The target is a DinB-like domain-containing protein from the Asgard group.

Target sequence: MQYTTKTFLKKMKYRRKHWDSLINTIIKKRLDKEKISEKWYFKDVICHITWYDIEVLKALETKSIVESKFWNASISERNEMIFNDTQEITLDKILKESKRVFKDLINKIEDLSDEDLNSDEYIKRKSDKRITWDFVGANDFWHFEDHEDVLIERFDLDYGM

Starting nanobody: QVQLVESGGGLVQAGGSLRLSCAASGYTYFPYTMGWFRQAPGKEREGVAAMNWNSGRTLYADSVKGRFTISRDKGKNTVYLQMDSLKPEDTATYYCAAEALFSLSTDADQWGQGTQVTVSS

Co-folded model of the target and the binder:
């Protein structure tokens, strides 16, 4: 068993603390006003990560992604759905929402048994199986850490060496 | 049982090369990141190199850039550290780690037992 609920929560919280530190650095340096890519600003990264956390929480609550429009969409389609839905949200507002959603996700994981966390059937899927902690991790901290790498390179940050 | 096993250490003269291997076993899902750390006697453990397993993106400590190369063999679940132009200050026990932070800090899911590298003048 790679993780218990206790060890997985510790990892989630520690990785989020590290990510929140990067957010604070970007804001202090006024880099949130810079484009990250052709269409995206820093706000769009935060919206994107927040929407994934919302959809992970929803999947844990319903225990199924079989009928999920989001999870059955391609990566490109998900990016477009989120981008189109979030253009009116301010950075300040999404930062608050990101914290609230993450707290709700932590609370939901706290309620999982070690068996549910390590089950490949806890969340029903169309055609494959996936262990709960891998689904959560891949769409929470492993996901924002991929964006962390992009941001560090884009802004030439001396982050955590 | 998840396990990381380093090999390939030894004694080498300055300017020489060594190739370290880290074999991973027992993982249901392979770690998203793998890293190499080192610790010399009386010193803190320090990050040397890290790799994202799927993308192949790499990170190096400034002290080893241009001399060391991290790589992978997905077929064998093995990560390598090629160490060229070795210096006496590279002498340390080298550790493989799963899920070390991007910053090469020490909060990892698993550590290997370590392999000794000694670089003589």

All structures and binding outcomes here come from computed models of the complex, not from measurements.

## Mutant 1: Y29→T

Q: The binder's Y29, in CDR1, rests against target I131, W133 and D134 and hydrogen-bonds to the I131 backbone. Does Y29→T tighten or loosen the modelled complex?

A: It loosens it greatly. Threonine keeps a backbone hydrogen bond to target Q2 but otherwise reaches only W133, so it is probably too short. The starting nanobody remains the reference, the best design so far, which changes only when a mutant beats it.

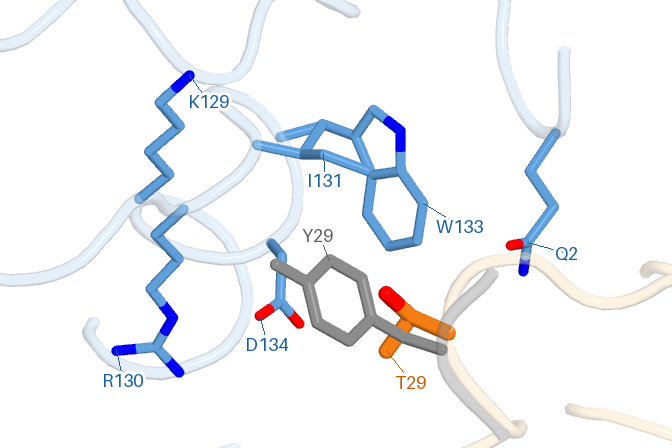
Y29→T near target Q2, I131, W133 and D134, with the old side chain gray, the new one orange and target residues blue. The close-ups each come from a single predicted structure, whose polar contacts are dashed; a bond that most other predictions lack is treated as absent in the text.

## Mutant 2: Y32→L

Q: Also in CDR1, Y32 lies against target A138 and W142. After Y32→L, how does the binder compare with the reference?

A: Predicted binding is far worse, and no reliable pose emerges. Leucine may be a poor substitute for a flat ring beside the target's tryptophan.

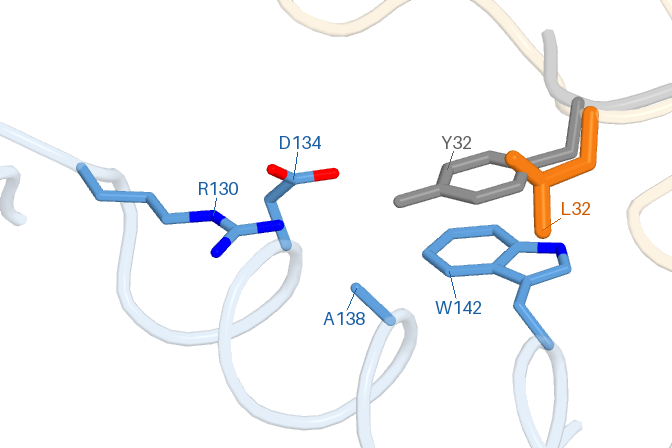
Y32→L overlaid on the reference pose, near target A138 and W142.

## Mutant 3: D107→W

Q: In CDR3, D107 touches only target Y14. Is D107→W beneficial for binding?

A: Yes, the prediction improves, and this mutant becomes the reference. Tryptophan spans target K10, K11 and Y14, its broad ring plausibly covering the tyrosine and the lysines' hydrocarbon stems. That apparently outweighs losing Y29's hydrogen bond to target I131 and S103's packing against target G160.

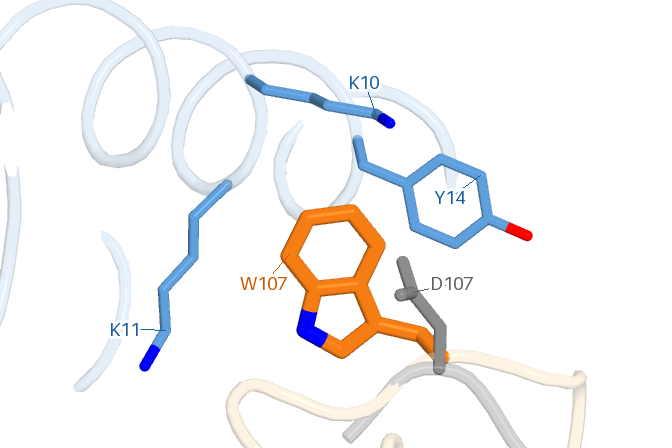
D107→W beside target K10, K11 and Y14.

## Mutant 4: S103→P

Q: CDR3's S103 now just grazes target H18, Y159 and G160. Does the S103→P mutant bind more tightly than the reference?

A: No, modelled binding is weaker. Proline brushes only G160, although binder R57 gains contact with target M161. Proline's rigid backbone may not suit this loop.

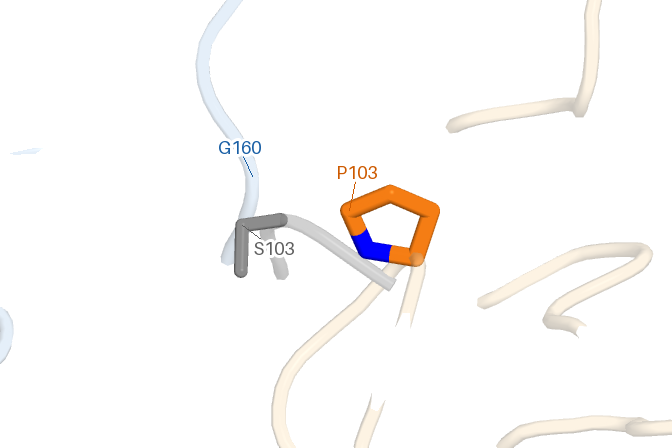
S103→P near target G160, with the reference overlaid on the new pose.

## Mutant 5: L101→K

Q: L101, in CDR3, nestles against Y14, R15 and H18 on a target helix. Is L101→K going to bind worse?

A: No, it is predicted to bind about equally, so leucine stays. Lysine keeps those neighbours and adds salt bridges to target E145 and E148, while binder L104 and S105 also gain contacts. The cost of pulling charged groups out of water may cancel these gains.

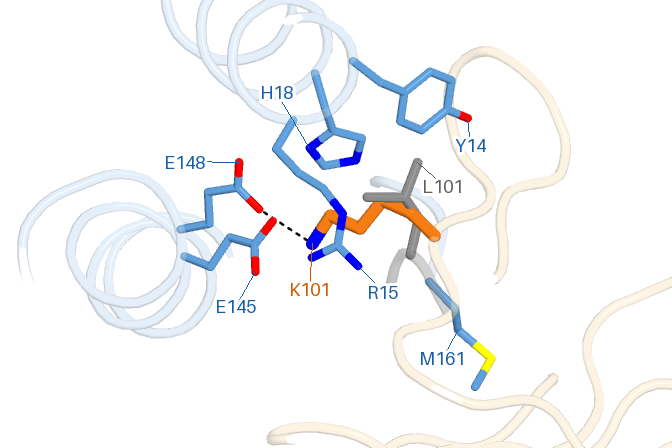
L101→K among target Y14, R15, H18, E145 and E148.

## Mutant 6: N52→V

Q: In CDR2, N52 makes only glancing contact with target D146 and D149. Does N52→V tighten or loosen the computed complex?

A: It loosens it sharply. Valine still skims D149, and the contacts do not explain so large a drop.

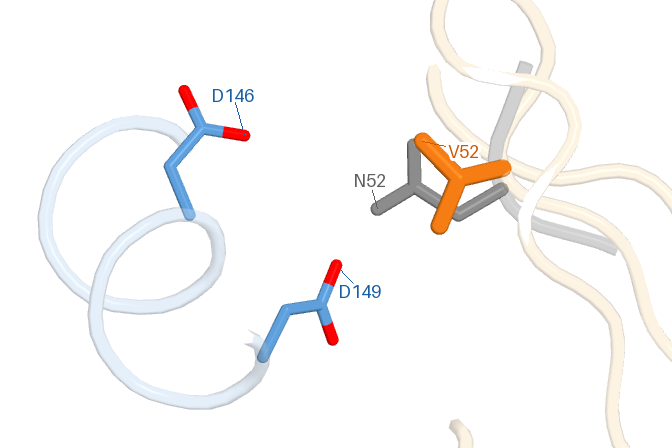
N52→V near target D146 and D149.

## Mutant 7: F102→D

Q: CDR3's F102 leans on target Y159. How does binding compare with the reference after F102→D?

A: It is predicted to be far worse, with no dependable placement of the binder. Aspartate removes a ring and may be repelled by nearby target D149.

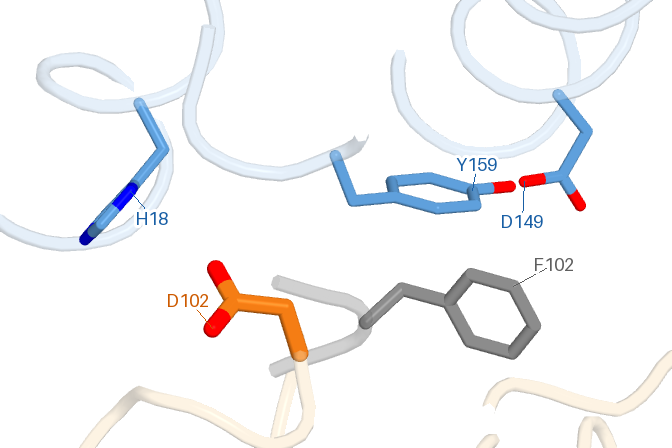
F102→D overlaid on the reference pose, near target H18, D149 and Y159.

## Mutant 8: F102→Y

Q: F102→Y adds a hydroxyl to the same ring that meets target Y159. Does this swap help?

A: No, it harms predicted binding. Tyrosine finds no consistent target contact, though binder S105 gains a hydrogen bond to target Y14. The hydroxyl may be hard to accommodate where phenylalanine sits.

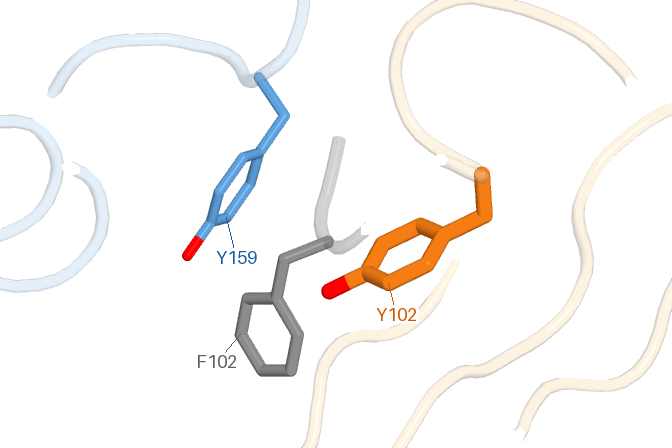
F102→Y near target Y159, with the reference overlaid on the new pose.

## Mutant 9: A100→D

Q: A100, in CDR3, lightly brushes target R15. Does A100→D bind more tightly?

A: No, computed binding is much weaker and the pose is uncertain. Despite the neighbouring positive charge, there may be too little room for a larger, charged side chain.

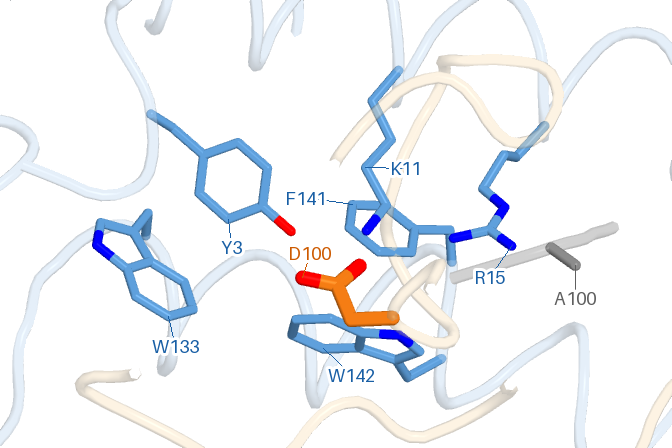
A100→D overlaid on the reference pose, near target R15, F141 and W142.

## Mutant 10: E99→D

Q: CDR3's E99 forms salt bridges with target K11 and R15, hydrogen-bonds to R15 and W142, and lies against K11 and W142. Will E99→D bind worse?

A: Yes, in the model it does. Aspartate retains the salt bridges and hydrogen bonds but loses the packing against K11, suggesting that length matters alongside charge.

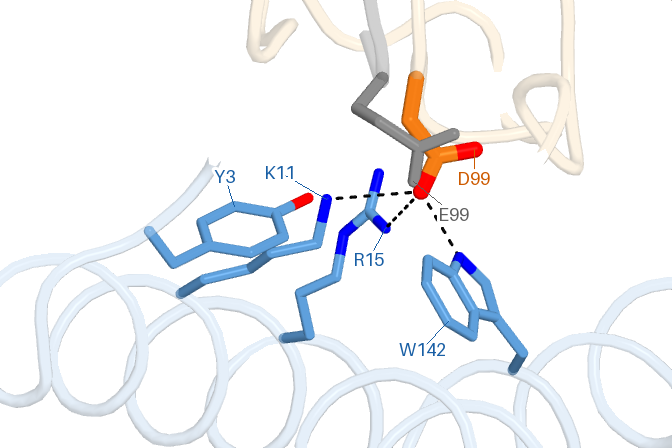
E99→D beside target K11, R15 and W142.

## Mutant 11: E99→M

Q: E99→M puts a neutral chain of similar length in place of the acid bridging target K11 and R15. Does the modelled complex tighten or loosen?

A: It loosens greatly, leaving no trustworthy pose. The likely cause is that methionine cannot form those salt bridges.

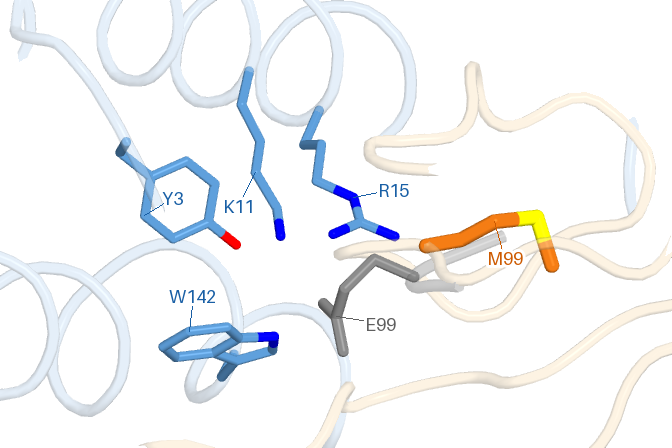
E99→M overlaid on the reference pose, near target K11, R15 and W142.

## Mutant 12: N52→F

Q: N52→F introduces a ring where the binder's asparagine skims target D146 and D149. How does it compare with the reference?

A: Predicted binding is far worse, and the binder cannot be placed reliably. Together with the valine result, this suggests that hydrophobic residues suit either the acidic surroundings or the CDR2 loop poorly.

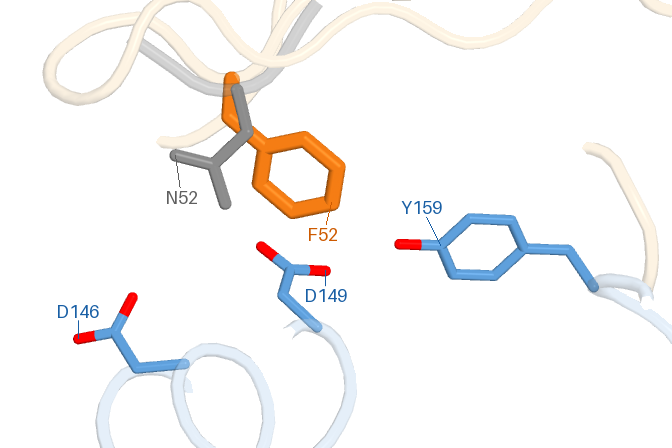
N52→F overlaid on the reference pose, near target D146, D149 and Y159.

## Mutant 13: L101→F

Q: L101→F enlarges the binder side chain lying along target Y14, R15 and H18. Is that beneficial?

A: No, it is computed to be detrimental. Phenylalanine keeps these partners and adds target M161, so the contacts alone do not explain the loss. A rigid ring may fit less comfortably than leucine or lysine.

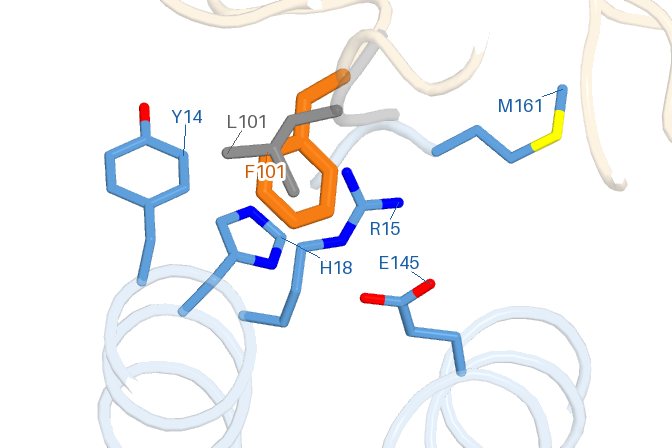
L101→F among target Y14, R15, H18 and M161.

## Mutant 14: E99→F

Q: E99→F makes the binder's link to target K11, R15 and W142 aromatic. Does this mutant hold on more tightly?

A: No, predicted binding is much weaker. The binder adopts a different pose, in which phenylalanine has no lasting target contact. As with methionine, the missing charge is probably responsible.

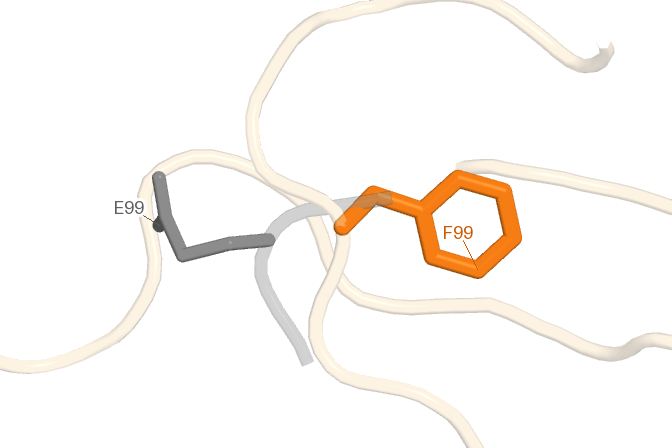
E99→F, with the reference overlaid on the new pose.

## Mutant 15: D109→E

Q: In CDR3, D109 sits against target Y3 and K11, with a hydrogen bond to the first and a salt bridge to the second. Is D109→E going to bind worse?

A: Yes, far worse in the prediction. Glutamate preserves those interactions, and binder R57 gains a salt bridge to target E153. However, binder E99 and W107 both lose their packing against K11, so the longer chain may disturb this shared partner.

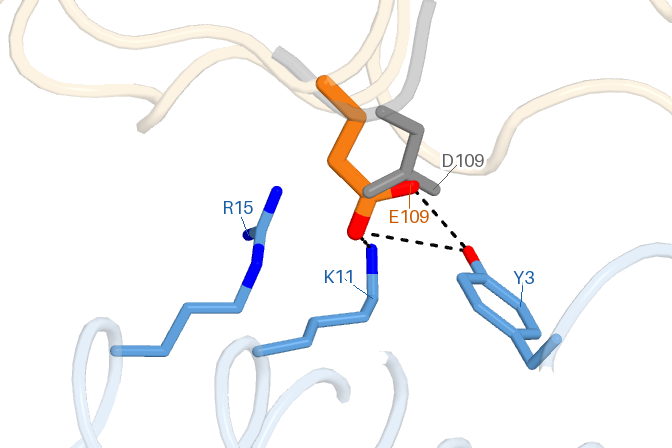
D109→E beside target Y3, K11 and R15.

## Mutant 16: L59→R

Q: CDR2's L59 rests on target Y159. Does L59→R tighten or loosen the modelled complex?

A: It tightens it, and R59 joins W107 in the new reference. Arginine keeps the Y159 contact and adds a salt bridge to target D158, while binder S103 settles against Y159. Arginine's long stem probably does leucine's job as its charged tip reaches the acid.

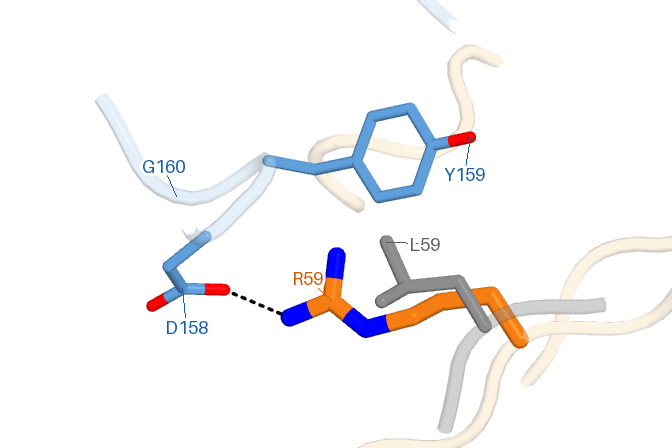
L59→R beside target D158, Y159 and G160.

## Mutant 17: Y27→Q

Q: In CDR1, Y27 scarcely reaches target Q2. After Y27→Q, how does the binder compare with the reference?

A: It is predicted to bind far worse. Glutamine also just grazes Q2, but contacts shift elsewhere. Binder A100 gains a backbone hydrogen bond to target R15, while binder R57 loses its hydrogen bond to target Y159. Binder Y29 and E99 also stop packing against target D134 and K11, respectively. The Y27 ring may help hold the loops in shape.

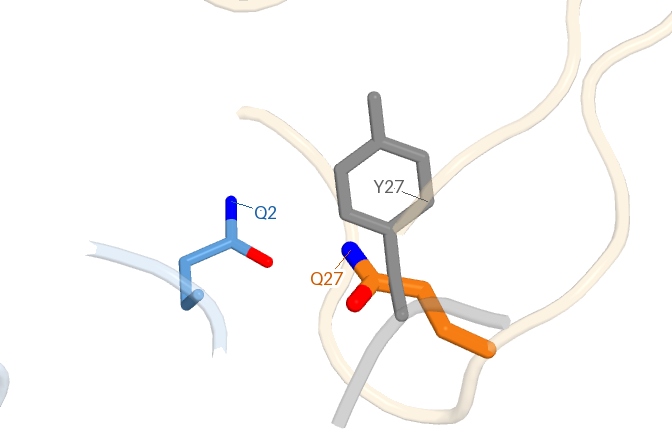
Y27→Q near target Q2.

## Mutant 18: F102→M

Q: F102→M trades the binder's ring against target Y159 for a flexible, nonpolar chain. Does it benefit binding?

A: No, it makes essentially no predicted difference, and phenylalanine stays. Methionine also lies against Y159. Given the aspartate and tyrosine results, being nonpolar seems to matter more here than being aromatic.

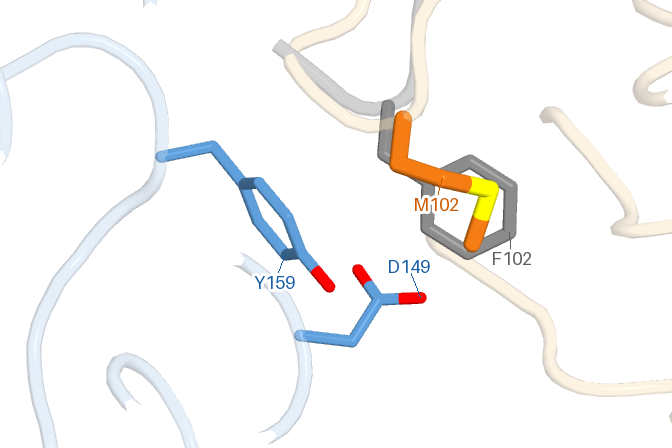
F102→M near target D149 and Y159.

## What this target wants

The best design carries L59→R + D107→W. Its predicted binding is far better than the starting nanobody's, and its interface is modelled with confidence.

Final sequence: QVQLVESGGGLVQAGGSLRLSCAASGYTYFPYTMGWFRQAPGKEREGVAAMNWNSGRTRYADSVKGRFTISRDKGKNTVYLQMDSLKPEDTATYYCAAEALFSLSTWADQWGQGTQVTVSS

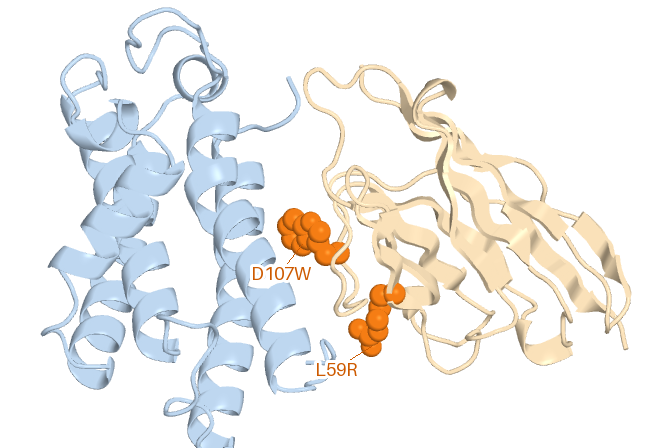
The final complex, with the target pale blue, the binder pale orange and its changed side chains, R59 and W107, as orange spheres.

The predictions favor acids of the proper length facing the target's basic patch: glutamate at binder position 99 for K11 and R15, and aspartate at 109 for K11. Around them, they favor broad rings: binder Y29 against target I131, W133 and D134, Y32 against target W142, and W107 across target K10, K11 and Y14.

At the target's D158 and Y159 loop, the models prefer arginine at binder position 59 and nonpolar phenylalanine or methionine at 102. Along the target helix bearing Y14 and H18, leucine and lysine serve about equally at binder position 101.

In the binder, the predictions argue against neutralizing or shortening E99, lengthening D109, or shrinking Y29 and Y32. They also disfavor aspartate at 100 or 102, phenylalanine at 101, tyrosine at 102 and proline at 103. Finally, they favor keeping Y27 and N52, which appear to matter even though they hardly meet the target.